# A minibinder against stress-induced phosphoprotein 1

Stress-induced phosphoprotein 1 is a co-chaperone that links Hsp70 and Hsp90. The target sequence comes from an insect (Endopterygota) and may represent a single domain. Its site is largely helical, with lysine, arginine and asparagine side chains toward one end and tyrosines and an isoleucine toward the other.

Target: METAKMINLLKEKGNVALGSENYSEAIDIYTKAIQLDDKNHVLYSNRSAAYVKAGKYEEALQDANKTIELNPTWVKGYSRKGTALSFMQKYTEAISAYSDGK

Starting binder, 71 residues: MARKELTAADEEALDAFSEEDEDDFLRAAGGVSPERLAEFRRRAREIKKTKDKHEQINAIFALLDEFLPVD

Computed backbone of the complex, before any changes:
């Protein structure tokens, strides 16, 4: 199986786990996908979303920042950052993150 | 949800982040139909009836994130 196909299958399996509210499993699966391709901003974005659902907001913020680093024009990275910051009660920083994505 | 008083800076930033800024962000993300934007606005205005300001703010950000799901 080609590595690109394996990464996509892992991503989709992680998405299914997340939709089933299996947050720890989703995080583990996205982590495996990242080990195969650590430059894919979508994987970090998805893991950030899973971290938020798991209540792991600092980890979510780290992955959101990585998402933005890897693709600075992708609006969703800034949404991930704003969401993580808002749950950490850093509201001014959260709004600034959304403004940066516009 | 933990109880926390909003700072003056928090309130100033929130006052500056309007319904139009929310809509502009969703438009910039692309692919948000007029029907989806109307649904967002309806749900956001319902959230703004929440008395707990921290809960209201977090729910607005969560709603924005919901309209940009995992990929």
């Amino acid at each position: 199986m080609e590595t690109a196909k394996m990464i996509n299958l892992l991503k989709e399996k992680g998405n299914v786990a997340l939709g089933s509210e299996n947050y720890s499993e989703a995080i583990d699966i996205y982590t495996k996908a990242i080990q195969l391709d650590d430059k894919n901003h979508v994987l970090y974005s998805n893991r950030s979303a899973a971290y938020v659902k798991a209540g792991k907001y600092e980890e979510a913020l780290q992955d959101a920042n990585k998402t933005i680093e890897l693709n600075p024009t992708w609006v969703k990275g800034y949404s991930r950052k704003g969401t993580a910051l808002s749950f950490m009660q850093k509201y001014t920083e959260a709004i600034s993150a959304y403004s940066d994505g516009k | 949800m933990a109880r926390k008083e909003l700072t003056a800076a928090d309130e100033e930033a929130l006052d500056a982040f309007s319904e139009e800024d929310e809509d502009d962000f969703l438009r910039a993300a692309g692919g948000v139909s007029p029907e989806r934007l109307a649904e967002f606005r309806r749900r956001a205005r319902e959230i703004k009836k929440t008395k707990d300001k921290h809960e209201q703010i977090n729910a607005i950000f969560a709603l924005l994130d919901e309209f940009l799901p995992v990929d």

All structures are computed, and the direction of each change in binding is a prediction that no experiment has checked. Each variant is made from, and compared with, the best design so far, called the template.

## Helices 1 and 4

In the first variant, N to Y at position 58 of the binder is predicted to be neutral. The asparagine, in helix 4, only grazes target S86 and Y91, whereas the tyrosine rests against target F87. Contacts elsewhere are both gained and lost, and the new aromatic pairing brings no evident net advantage. The template stays.

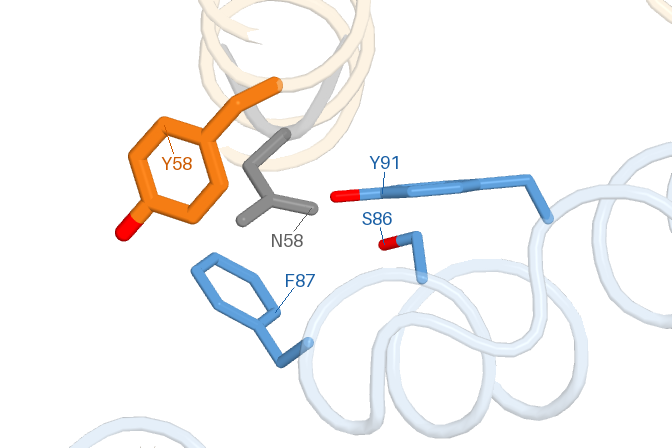
N to Y at position 58, with the old side chain gray, the new one orange, and target S86, F87 and Y91 blue. Each close-up shows one of several predicted models, with close polar atoms joined by dashes; the description keeps to bonds found in a majority of the models.

In helix 1, D to Q at position 10 is predicted to be deleterious. The aspartate lies against target Y91 and hydrogen-bonds to T92. Glutamine keeps neither interaction, and binder K4 loses its hold on target Q89. The short carboxylate probably fits a geometry that the longer amide cannot, and it is retained.

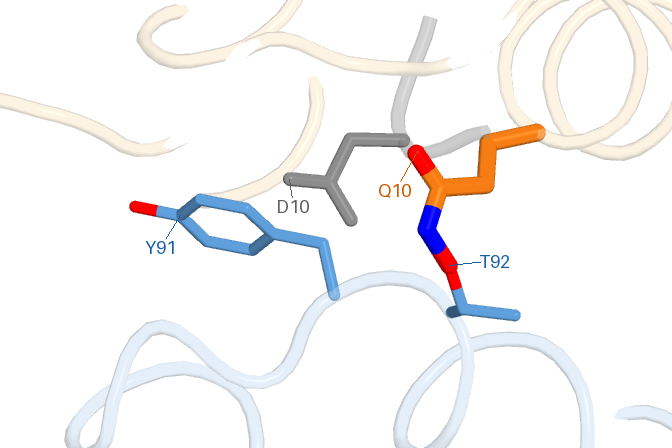
D to Q at position 10, beside target Y91 and T92.

Lengthening an acid in helix 4, D to E at position 65, is predicted to be neutral. Glutamate still touches target T83 but gives up the salt bridge to R80, which suggests that this ion pair contributes little overall. The mutation is not kept.

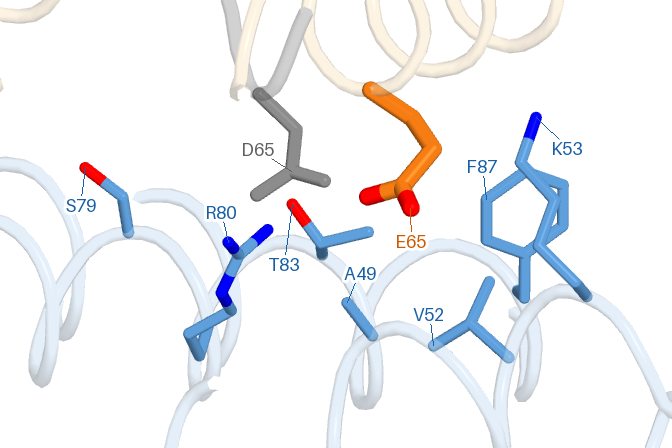
D to E at position 65, with target K53, R80, T83 and F87.

## Helix 4 and the C-terminal tail

Combining F to E at position 61 with D to K at position 71 is predicted to be strongly deleterious. In the template, binder F61 sits among target S86, A94, I95 and Y98. The binder's terminal D71 forms a salt bridge with target K76, leans on W74, and makes backbone hydrogen bonds to K11 and N46. The variant cannot be placed reliably on the target and is discarded. A charge in a nonpolar pocket and a lysine among lysines are both plausible causes, but their effects cannot be separated.

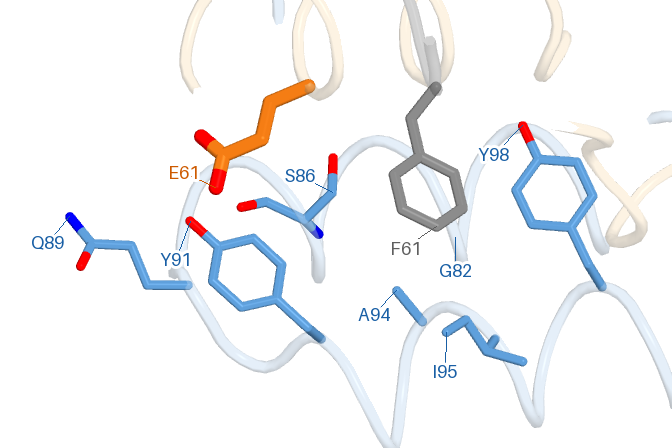
F to E at position 61, overlaid on the template's pose, with target S86, A94, I95 and Y98.

Another pair, L to V at position 64 and L to I at position 68, is predicted to be neutral. Valine preserves the contact of helix 4 with target Y98. In the tail, isoleucine keeps the packing against target K76 and the backbone hydrogen bond to R80, and also reaches S79. Both side chains remain aliphatic and fill similar roles, and the pair is not adopted.

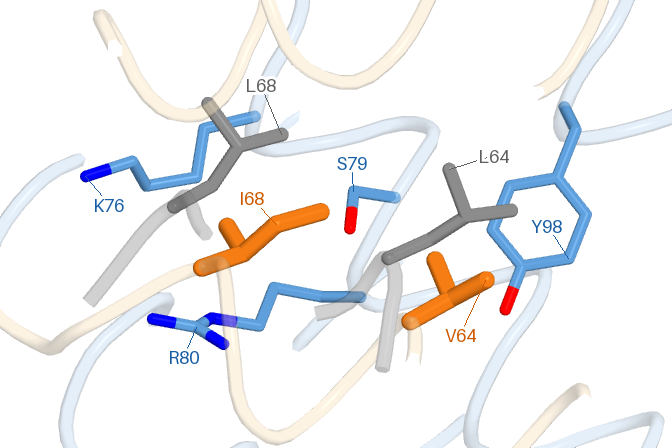
L to V at position 64 and L to I at position 68, with target K76, S79, R80 and Y98.

F to M at position 61 is predicted to be neutral. Methionine still meets target S86 and Y98, though no longer A94 or I95, while binder L14 gains contact with target Y91. A flexible nonpolar chain can apparently stand in for the ring. The template keeps phenylalanine.

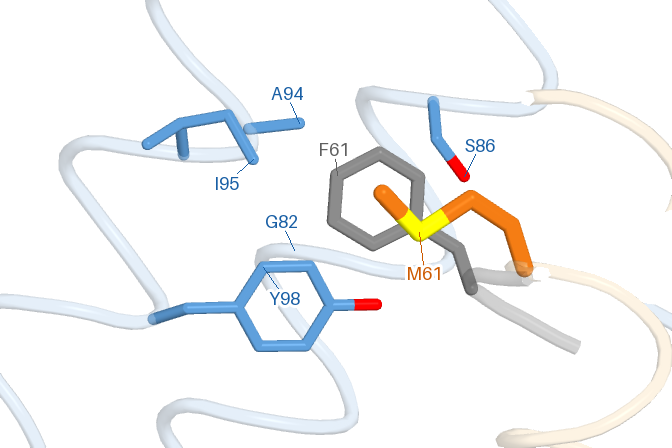
F to M at position 61, among target S86, A94, I95 and Y98.

Near the tip of the tail, V to T at position 70 is predicted to be neutral. Valine nestles against target N15, L18 and N46. Threonine, similar in shape but polar, sits more loosely, and binder L68 loses its backbone bond to target R80. New contacts, including binder D71 with target V42, may compensate. Valine stays.

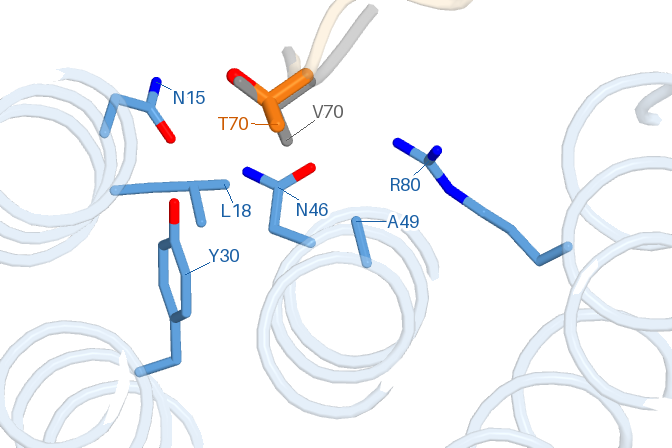
V to T at position 70, with target N15, L18, N46 and R80.

Removing a charge, D to N at position 65, is predicted to be neutral. Asparagine touches target T83 and F87 without the salt bridge to R80. As with glutamate, the bridge looks dispensable, and the template is unchanged.

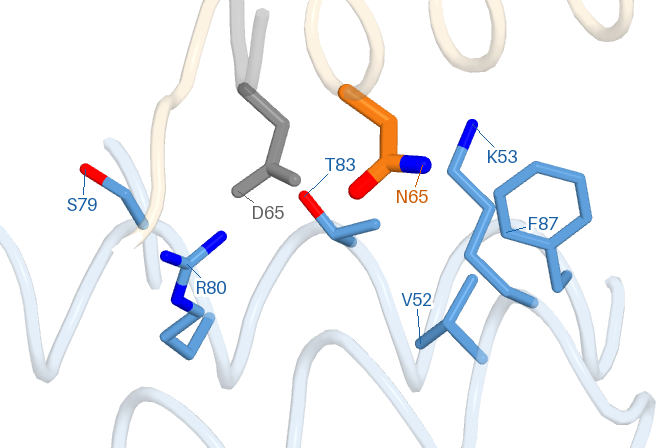
D to N at position 65, with target R80, T83 and F87.

The mutation F to K at position 61 is predicted to be strongly deleterious. Where phenylalanine fills the pocket by target I95 and Y98, lysine yields no dependable model of the complex, and it is dropped. Since the similarly flexible methionine is tolerated, the likely problem is the cost of burying a charge.

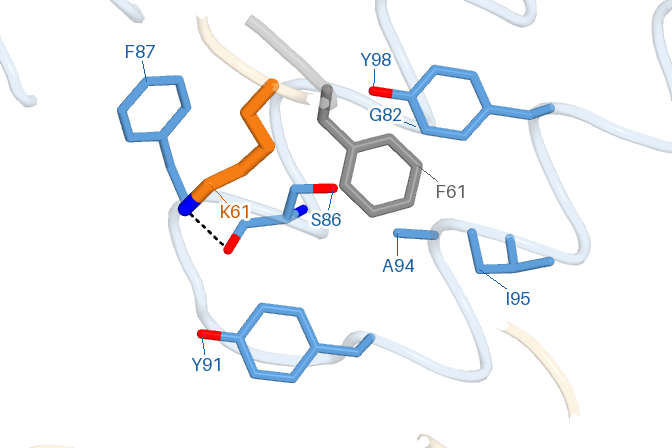
F to K at position 61, with target S86, Y91, I95 and Y98.

Made alone, L to I at position 68 is predicted to be beneficial, and this variant becomes the template. Isoleucine retains the contacts with target K76 and R80 and adds S79, so its branching may suit this surface better. Binder A2 also gains a backbone bond to target Q89, although neutral variants show that too. In the earlier pair, valine at position 64 may have cancelled the benefit.

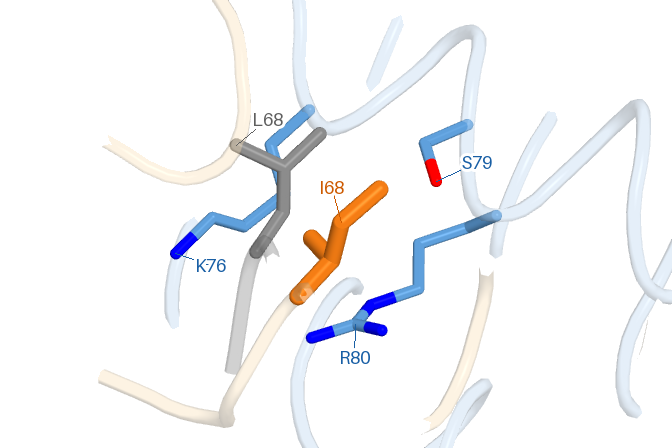
L to I at position 68, with target K76, S79 and R80.

## The surface around target I95 and Y98

In helix 2, F to V at position 25 is predicted to be beneficial and is carried forward. Phenylalanine spans target V75, S79, Y98 and G101, while valine touches only Y98. Binder L14 now meets target Y91 and binder D65 pairs with target K53, as some other packing is lost. The smaller residue may let the helices settle more comfortably, though the contacts do not establish this.

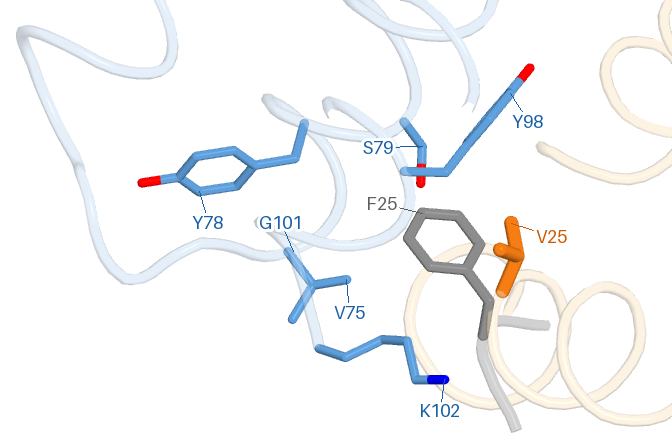
F to V at position 25, with target V75, S79, Y98 and G101.

Adding a hydroxyl, F to Y at position 17, is predicted to be strongly deleterious. This residue lies in the loop between helices 1 and 2, and either ring rests on target I95, so the contacts do not explain the result. The hydroxyl may be poorly accommodated in nonpolar surroundings. Phenylalanine remains.

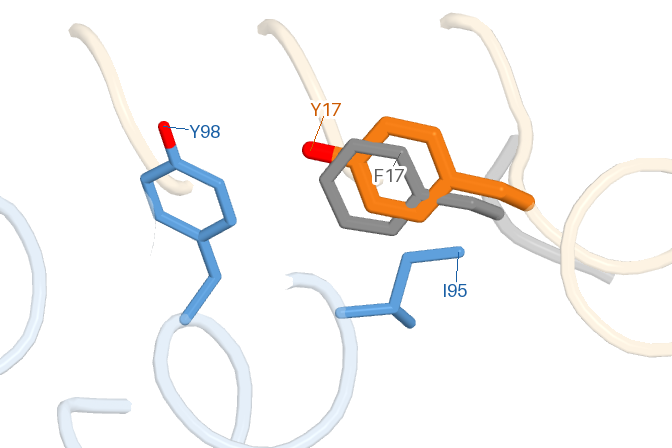
F to Y at position 17, beside target I95 and Y98.

L to M at position 64 is predicted to be beneficial and joins the template. Leucine by now only brushes target Y98, and methionine has no persistent target contact. The effect is probably indirect: binder A13 and F61 regain target I95 as binder L14 loses it, and binder A62 reaches target F87.

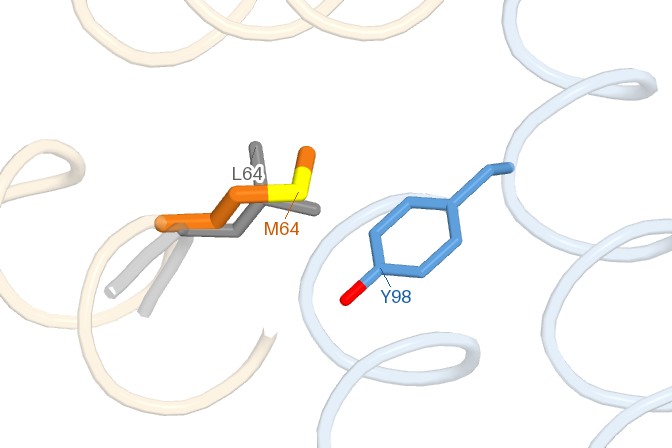
L to M at position 64, near target Y98.

Back in the loop, F to V at position 17 is predicted to be strongly deleterious. In the current template, phenylalanine touches both target I95 and Y98. Valine reaches only I95, and packing against target F87, Y91 and T92 is lost at other binder positions. Taken with the tyrosine result, this suggests a need for a large, wholly nonpolar side chain, and F17 stays.

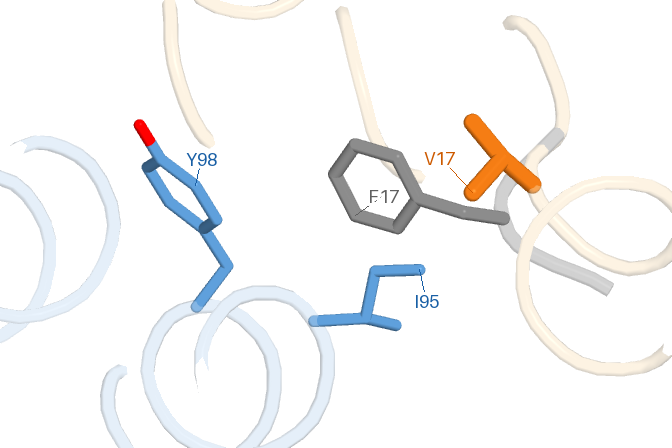
F to V at position 17, beside target I95 and Y98.

## Along the target from V75 to Y91

In the tail, I to R at position 68 is predicted to be strongly deleterious. Arginine hydrogen-bonds to target S79 and T83, but forfeits the packing on K76 and the backbone bond to R80. Binder D65 also loses its salt bridge. A positive charge near two basic target residues probably costs more than the new bonds repay, and isoleucine is retained.

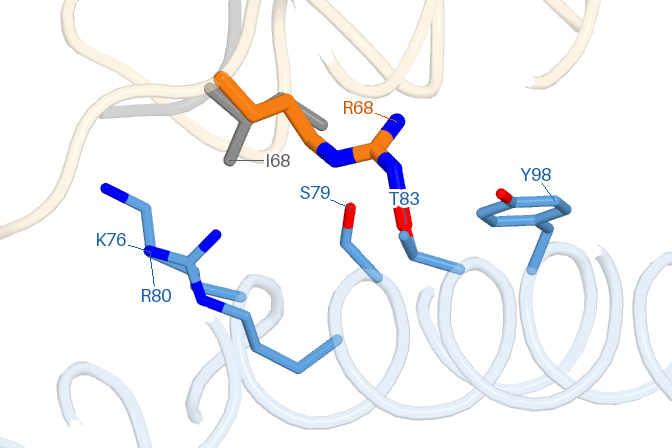
I to R at position 68, with target K76, S79, R80 and T83.

Together, I to P at position 57 and N to Y at position 58 are predicted to be beneficial, and both enter the template. Proline keeps the contact with target Y91, while tyrosine trades asparagine's hydrogen bond to Y91 for packing against target F87 and Q89. Proline is often tolerated early in a helix and might help position its neighbour. Tyrosine alone is neutral in the starting design and proline is untested alone, so neither can claim the gain.

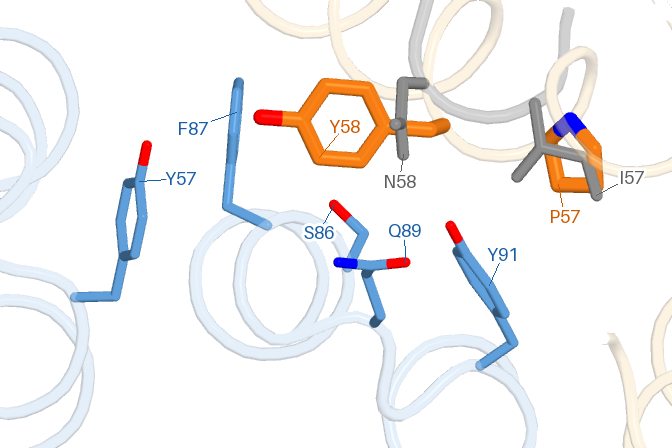
I to P at position 57 and N to Y at position 58, with target F87, Q89 and Y91.

A variant joining A to V at position 29 with I to L at position 68 is predicted to be deleterious and is set aside. In helix 2, valine presses on target K76, which alanine only skims. Leucine keeps the backbone bond to target R80 but loses K76. The outcome agrees with the earlier preference for isoleucine, though valine may contribute.

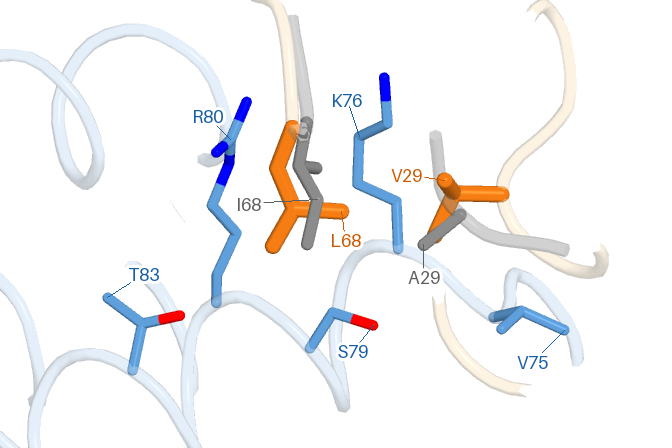
A to V at position 29 and I to L at position 68, with target V75, K76, S79 and R80.

## The interface as a whole

The best design carries F to V at position 25, I to P at position 57, N to Y at position 58, L to M at position 64 and L to I at position 68. It is predicted to bind far better than the starting design, and its interface is modelled with confidence.

Best design: MARKELTAADEEALDAFSEEDEDDVLRAAGGVSPERLAEFRRRAREIKKTKDKHEQPYAIFALMDEFIPVD

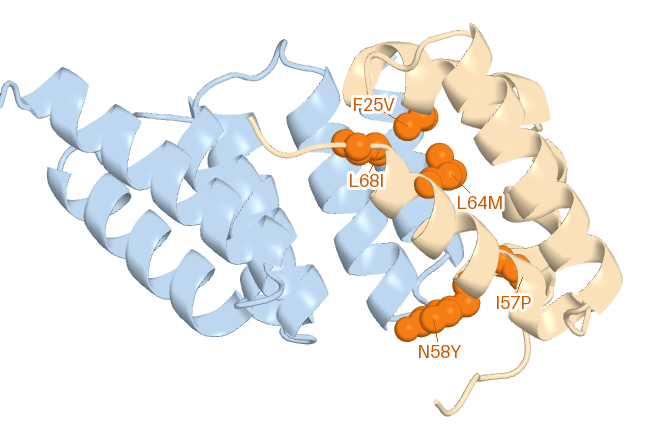
The whole complex, with the target pale blue, the binder pale orange, and side chains that differ from the start as orange spheres.

The predictions favor a nonpolar centre over target I95 and Y98, with phenylalanine at binder position 17 and phenylalanine or methionine at 61. Around it, they prefer valine to phenylalanine at 25, methionine at 64, and proline with tyrosine at 57 and 58. Aspartate at 10 supplies a hydrogen bond to target T92.

Along the target's basic stretch, the favored tail has isoleucine at 68 and makes backbone hydrogen bonds to target K76 and R80. It ends in an aspartate that pairs with K76, though that residue is never varied alone. Binder positions 65 and 70 tolerate conservative changes. The predictions argue against a charge at 61, arginine at 68, glutamine at 10, and either shrinking the side chain at 17 or giving it a hydroxyl.